Designing a minibinder against a Burkholderia DUF1488 domain-containing protein

Target, DUF1488 domain-containing protein: MTNSFGWTYLRRDSDLVFHHQIGSKTFQVQVTHECLGDVFGSDGTREGDEKALSTNMSQIARIATAKALAGAESPLLVTNSDF

Starting binder: SSEAEYVRRIMKLNVIVNLIYQFQEEGVIPKLNQEELNRLAERLLAAFDRFEEEQAAAGEELSAEEANEALYEYLKRVLQQ

Folding the sequences together gives this model.
């Protein structure tokens, strides 16, 4: 069974956005198009970016969590400089 | 693994929040502040767990489209209780 319960993501310009609960707050996490390509090997298509995000969710979510705990506000931005 | 469970919970929450926004657009629920959103998301995430348990118990395999539709209707019923 292939399950795709909204494993698609919101788009903001060329970036992807997902929601992540950290403590008592739900944050938007925005992952740049460039990061998905340069760091995670996306081919730059929407499907490639979504696959790169899904495949690397653990690392991306940990970075977002660290930013939230350091006091960043939503949206938590994940870019090349975080790697 | 616990890593896989961590990722799956994040992805399920993402589905839940997207569905909450869809329910708001359709007039099923009103616009929510952050606290209300968090409480509803936790409630619906628990319902999502129950939905998965029921699907596993039924032994029926669904396509992705069928599963999405069934989940949507299941959660809509939870909201209307």
């Amino acid at each position: 069974m292939t399950n795709s319960f909204g494993w698609t993501y919101l788009r903001r310009d060329s970036d992807l956005v997902f929601h992540h609960q950290i403590g008592s707050k739900t944050f938007q996490v925005q992952v740049t198009h460039e990061c998905l390509g340069d760091v995670f090997g996306s081919d730059g298509t929407r499907e490639g970016d979504e696959k790169a995000l899904s495949t690397n969710m653990s690392q991306i979510a940990r970075i977002a969590t660290a930013k939230a705990l350091a006091g960043a506000e939503s949206p938590l931005l994940v870019t090349n400089s975080d790697f | 693994s616990s890593e896989a469970e961590y990722v799956r919970r994040i992805m399920k929450l993402n589905v839940i929040v997207n569905l909450i926004y869809q329910f708001q657009e359709e007039g099923v629920i009103p616009k929510l502040n952050q606290e209300e959103l968090n409480r509803l998301a936790e409630r619906l995430l628990a319902a999502f767990d129950r939905f998965e348990e029921e699907q596993a118990a039924a032994g029926e395999e669904l396509s992705a489209e069928e599963a999405n539709e069934a989940l949507y209707e299941y959660l809509k019923r939870v909201l209307q209780q």

All structures and changes in binding described here are computed predictions, not laboratory measurements.

1. What happens with aspartate in place of both Asn38 and Asn68 in the binder? Asn38 (helix 2) hydrogen-bonds to target Ser24 and Thr26, and Asn68 (helix 3) to the target's Phe5 backbone. The variant is predicted to bind more tightly and becomes the parent sequence, which is kept unless a variant outranks it. Asp38 loses the Ser24 bond but lies against target Lys25, whose positive charge may suit it, while Asp68 adds a bond to target Ser4. Either replacement could be responsible.

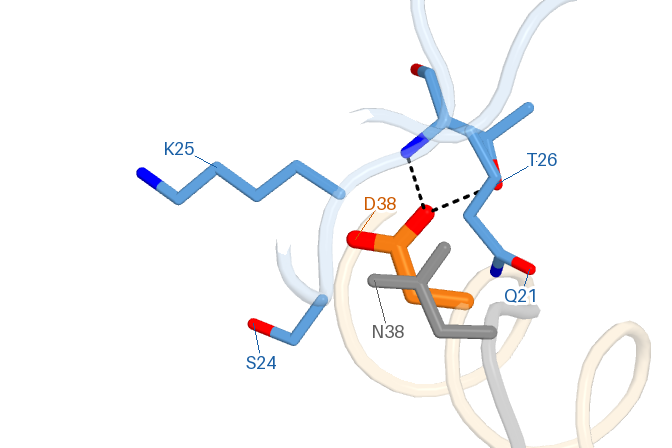
Aspartate (orange) in place of binder Asn38 (gray), with target Ser24, Lys25 and Thr26 (blue). The close-ups each come from a single predicted structure, whose polar contacts are dashed; the text counts only contacts that most of the models share.

2. How does the binder fare with isoleucine in place of Asn14 and tryptophan in place of Asp68? Asn14 (helix 1) hydrogen-bonds to target Trp7 and the His19 backbone, and Asp68 to target Ser4 and Phe5. It ranks far worse, and no reliable binding position emerges. Losing small polar side chains may be the cause.

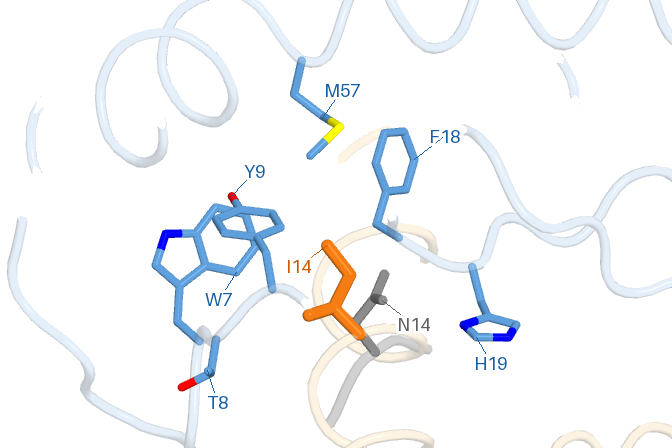
Isoleucine in place of binder Asn14, with target Trp7, Phe18 and His19.

3. What about threonine in place of Met11 and tryptophan in place of Asn14? Both helix 1 residues touch target Trp7. Predicted binding is greatly reduced, and the binder cannot be placed with confidence. Tryptophan may be too bulky here, though threonine could contribute.

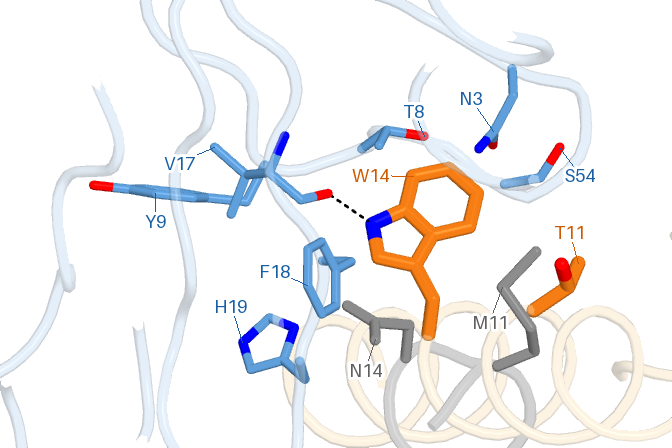
Tryptophan and threonine in place of binder Asn14 and Met11, with target Thr8, Phe18 and His19.

4. What follows from valine in place of Ile10 and phenylalanine in place of Glu42? Ile10 (helix 1) nestles against target Phe18, His20 and Met57, while Glu42 (helix 2) grazes target Gln21. The variant is predicted to bind much more weakly. Phe42 meets target Gln21 and Ser24, but Val10 misses His20, and binder Asp68 loses its bond to target Phe5. Valine may underfill a largely hydrophobic patch.

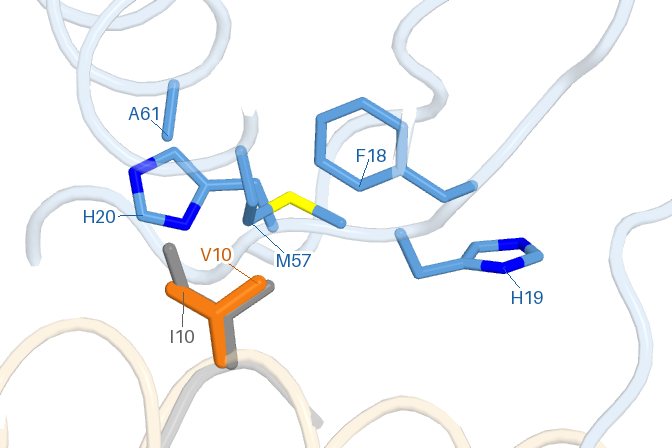
Valine in place of binder Ile10, with target Phe18, His20 and Met57.

5. What if valine in place of Ile10 comes with glycine in place of Asn14? Both original residues contact the target strand spanning Phe18 to His20. This variant ranks far worse, with no dependable model of the complex. Glycine removes a hydrogen-bonding side chain and may loosen helix 1.

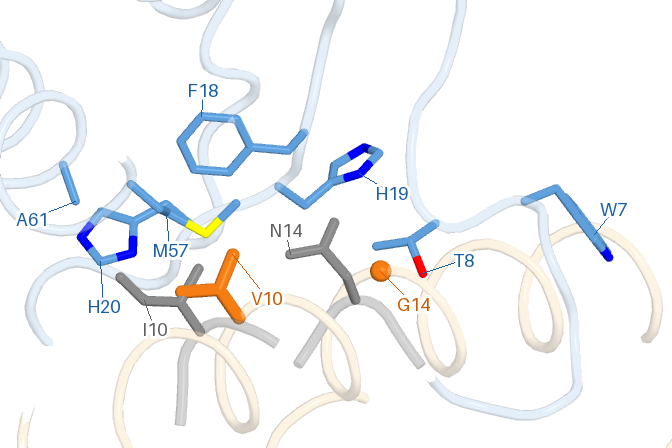
Valine and glycine in place of binder Ile10 and Asn14, with target Phe18, His19 and His20.

6. What comes of arginine in place of Met11 and threonine in place of Glu42? Met11 rests on target Trp7, and Glu42 scarcely reaches target Gln21. Predicted binding is improved, and both replacements enter the parent sequence. Arg11 only brushes Trp7, while Thr42 hydrogen-bonds to Gln21. That bond is a plausible reason, but neither replacement is tested alone.

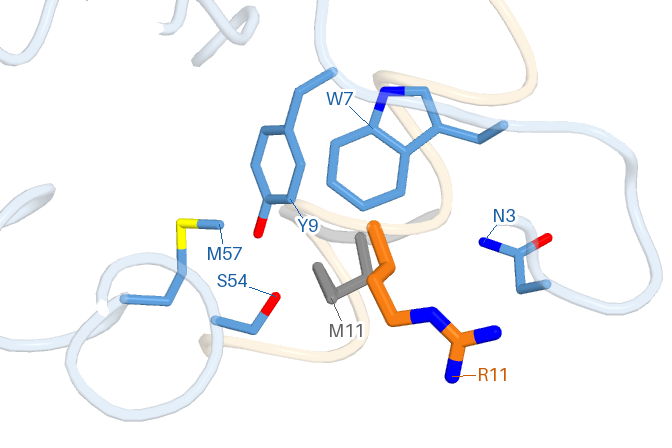
Arginine in place of binder Met11, with target Trp7, Tyr9 and Met57.

7. How do serine in place of Asn14 and proline in place of Asp38 perform? The original residues hydrogen-bond to target His19 and Thr26, respectively. The variant is predicted to bind far worse. The binder shifts, Ser14 bonds to the backbone of target Thr8 and His19, and Pro38 makes no lasting contact. Proline may distort helix 2, where binder Gln34 also loses its bond to Thr26.

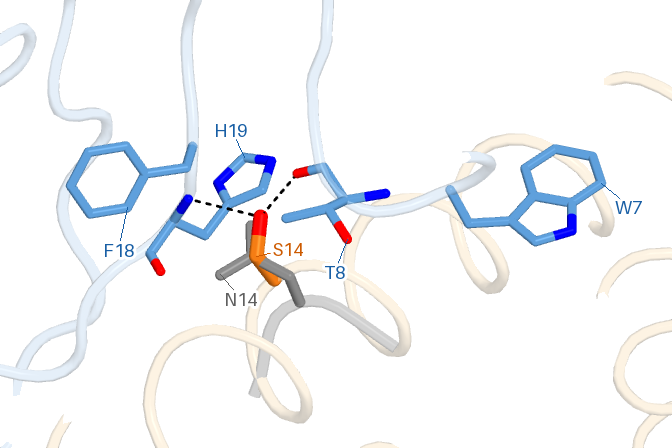
Serine in place of binder Asn14, with target Thr8, Phe18 and His19.

8. What is the effect of methionine in place of Arg11 and isoleucine in place of Thr42? Arg11 skims target Trp7, and Thr42 bonds to target Gln21. The variant ranks worse. Met11 regains its packing against Trp7, while Ile42 touches Gln21 without a hydrogen bond. This fits a useful role for threonine's hydroxyl, although arginine's charge may also matter.

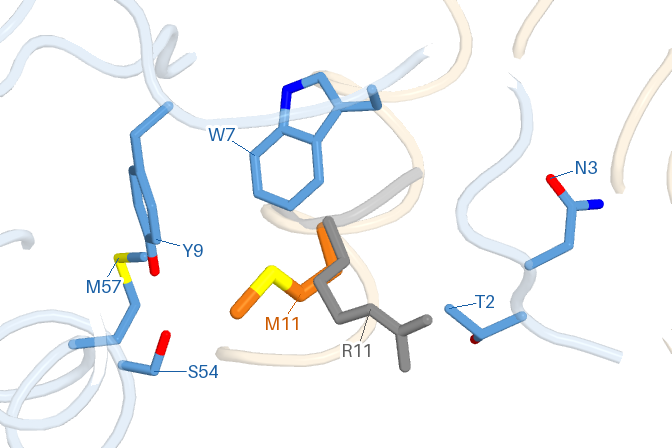
Methionine in place of binder Arg11, with target Trp7, Tyr9 and Met57.

9. What happens with phenylalanine in place of Tyr6 and glutamine in place of Asp68? Tyr6 (helix 1) bonds to target His20 and lies against Ser58, Ala61 and Arg62, while Asp68 bonds to target Phe5. Predicted binding is essentially unchanged, so the parent sequence stays. Phe6 keeps the ring's packing, and Gln68 only grazes target Phe5 and Gly6. Both lost hydrogen bonds appear dispensable.

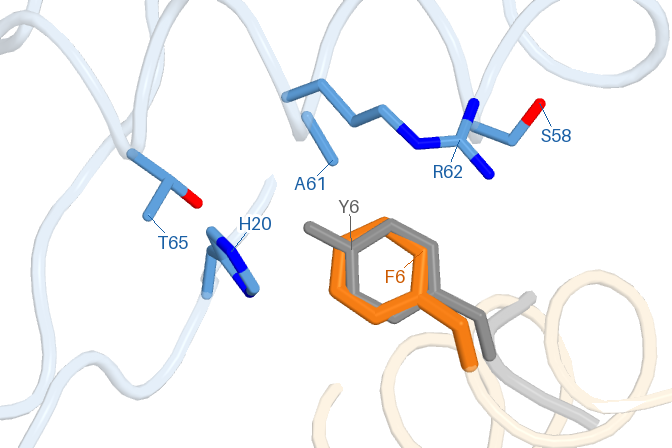
Phenylalanine in place of binder Tyr6, with target His20, Ser58, Ala61 and Arg62.

10. How does threonine in place of Asn14 fare alongside phenylalanine in place of Tyr21? Asn14 contacts target Trp7 and His19, and Tyr21 (helix 1) hardly reaches His19. The variant is predicted to bind much more weakly. Phe21 remains peripheral, while Thr14 keeps the His19 backbone bond but leans on target Thr8 and Phe18 instead. Asparagine's shape may therefore matter beyond that bond.

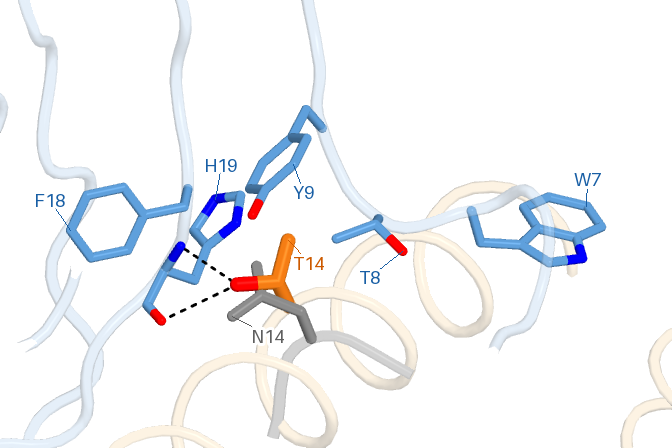
Threonine in place of binder Asn14, with target Trp7, Thr8, Phe18 and His19.

11. What about tyrosine in place of Asp38 and serine in place of Leu45? Asp38 bonds to target Thr26 beside Lys25, and Leu45 (helix 2) lightly touches target Gln21. Predicted binding is reduced. Tyr38 spreads over target Gln21, Ser24 and Lys25, bonding to Thr26 only through its own backbone. Ser45 has no steady partner, and binder Thr42 loses its Gln21 bond. These losses may outweigh new bonds made by binder Asn14 and Gln34.

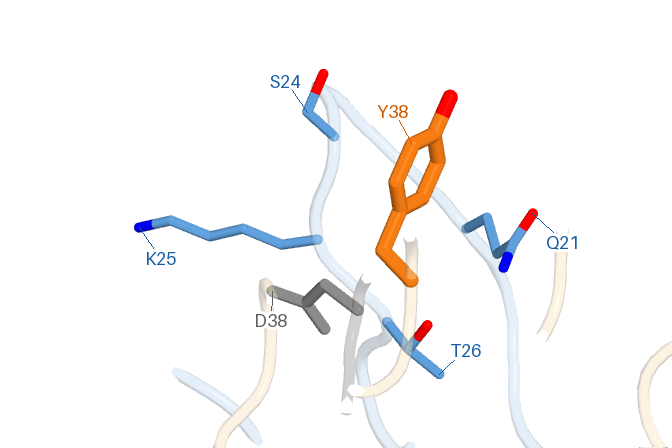
Tyrosine in place of binder Asp38, with target Gln21, Ser24, Lys25 and Thr26.

12. What follows from glutamate in place of Gln34 and asparagine in place of Asp68? Gln34 (helix 2) bonds to the target backbone at Thr26, and Asp68 at Phe5. The variant ranks about the same and is not kept. Glu34 disengages, and Asn68 simply rests on Phe5, suggesting that neither bond is essential.

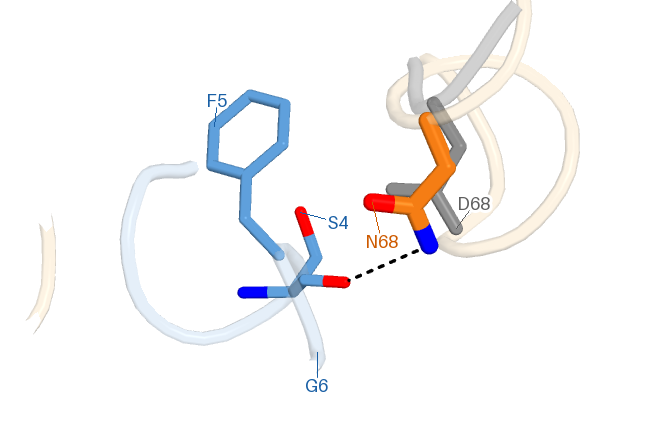
Asparagine in place of binder Asp68, with target Ser4, Phe5 and Gly6.

13. How do phenylalanine in place of Asp68 and tyrosine in place of Leu71 perform? Both helix 3 residues lie against target Phe5. The variant is predicted to bind far worse. Phe68 still touches Phe5, but Tyr71 does not, and binder Tyr6 loses its bond to target His20. The larger rings may fit poorly around Phe5.

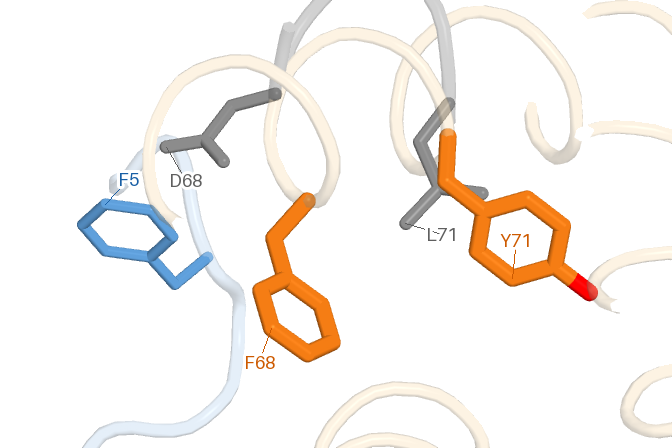
Phenylalanine and tyrosine in place of binder Asp68 and Leu71, with target Phe5 and the old binder overlaid on the new pose.

14. What comes of phenylalanine in place of Val7 and glutamine in place of Ala64? Val7 (helix 1) sits against target Met57 and Ser58, while Ala64 (helix 3) has no consistent contact. Predicted binding is sharply reduced. Phe7 retains only Met57, and Gln64 stays unengaged. The ring may be too large to sit close to the target helix.

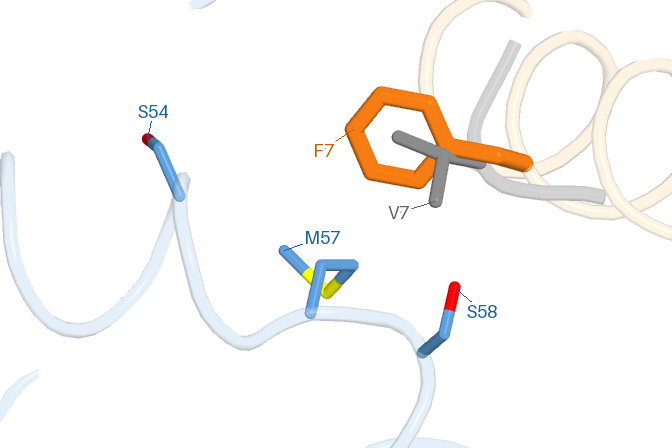
Phenylalanine in place of binder Val7, with target Met57 and Ser58.

15. What happens with serine in place of Tyr6 and asparagine in place of Phe48? Tyr6 spans target His20 and the helix around Ala61, and Phe48 (helix 2) meets target Phe5. The variant ranks far worse. Neither new residue holds a contact, and binder Leu71 also leaves Phe5. Lost aromatic packing is the likely cause.

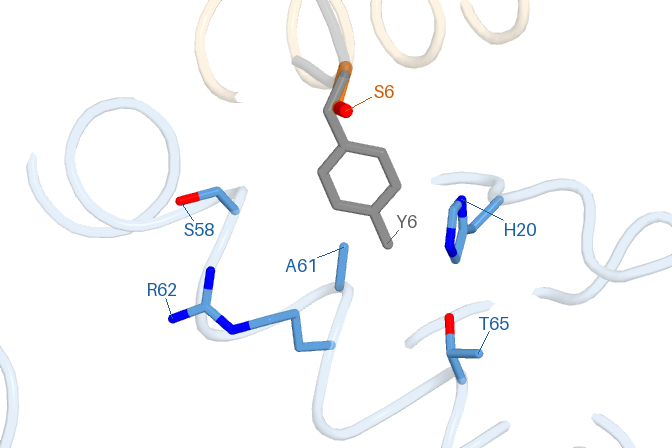
Serine in place of binder Tyr6, with target His20, Ala61 and Arg62.

16. What is the effect of tyrosine in place of Glu3 and glycine in place of Ala64? Glu3 (helix 1) bonds to target Ser58 and forms a salt bridge with Arg62, while Ala64 lacks a steady partner. The variant is predicted to bind much more weakly. Tyr3 merely rests on Ser58, and Gly64 gains no contact. The missing charge pair probably hurts, and glycine may destabilize helix 3.

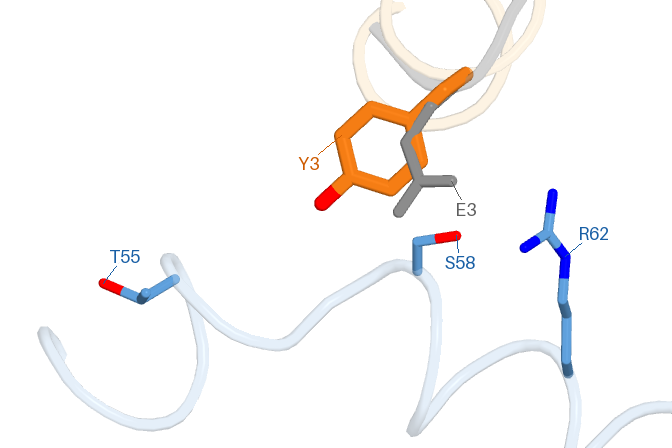
Tyrosine in place of binder Glu3, with target Ser58 and Arg62.

17. What if tyrosine in place of Glu3 comes with threonine in place of Tyr6? Both original residues contact target Ser58 and Arg62. This variant ranks worse. Tyr3 again lacks the salt bridge, and Thr6 scarcely reaches target His20 and Ala61. Both losses may count, but the contacts do not explain why the drop is smaller than in variant 16.

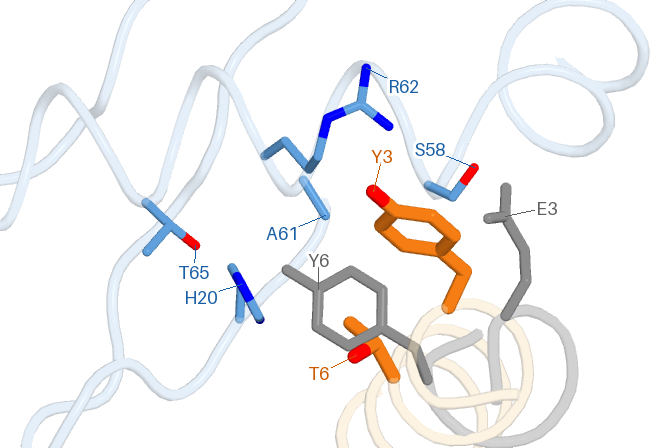
Threonine and tyrosine in place of binder Tyr6 and Glu3, with target His20, Ser58 and Arg62.

The best design is variant 6, carrying Arg11, Asp38, Thr42 and Asp68. It is predicted to bind far better than the starting binder, with a confidently modelled interface.

Final binder: SSEAEYVRRIRKLNVIVNLIYQFQEEGVIPKLNQEELDRLATRLLAAFDRFEEEQAAAGEELSAEEADEALYEYLKRVLQQ

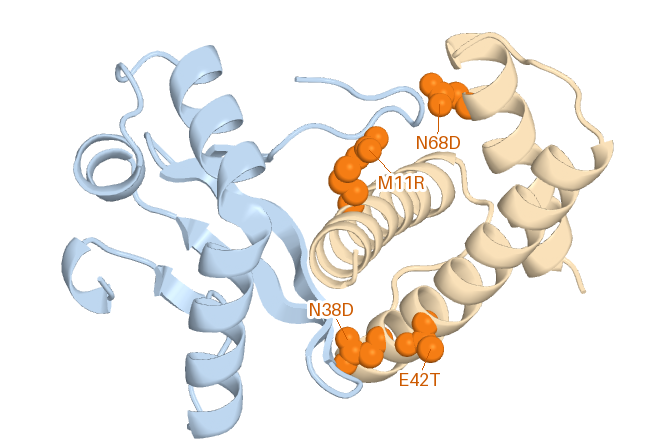
The final complex, with the target pale blue, the binder pale orange and side chains that differ from the start as orange spheres.

Because replacements come in pairs, each position's preference is an inference. On binder helix 1, the predictions favor glutamate at 3 opposite target Arg62, an aromatic ring at 6 against target His20, compact valine at 7, and isoleucine at 10 over target Phe18 and Met57. They also favor asparagine at 14 beside target His19, since every variant replacing it ranks far worse.

On helix 2, they favor small polar side chains, with aspartate at 38 by target Lys25 and Thr26, and threonine at 42 by target Gln21, the latter together with binder Arg11. Around target Phe5, they favor keeping binder Phe48 and Leu71, while position 68 appears to accept aspartate, asparagine or glutamine. They disfavor bulky rings at 3, 7, 38, 68 and 71, smaller side chains at 6 and 10, and glycine or proline within the helices.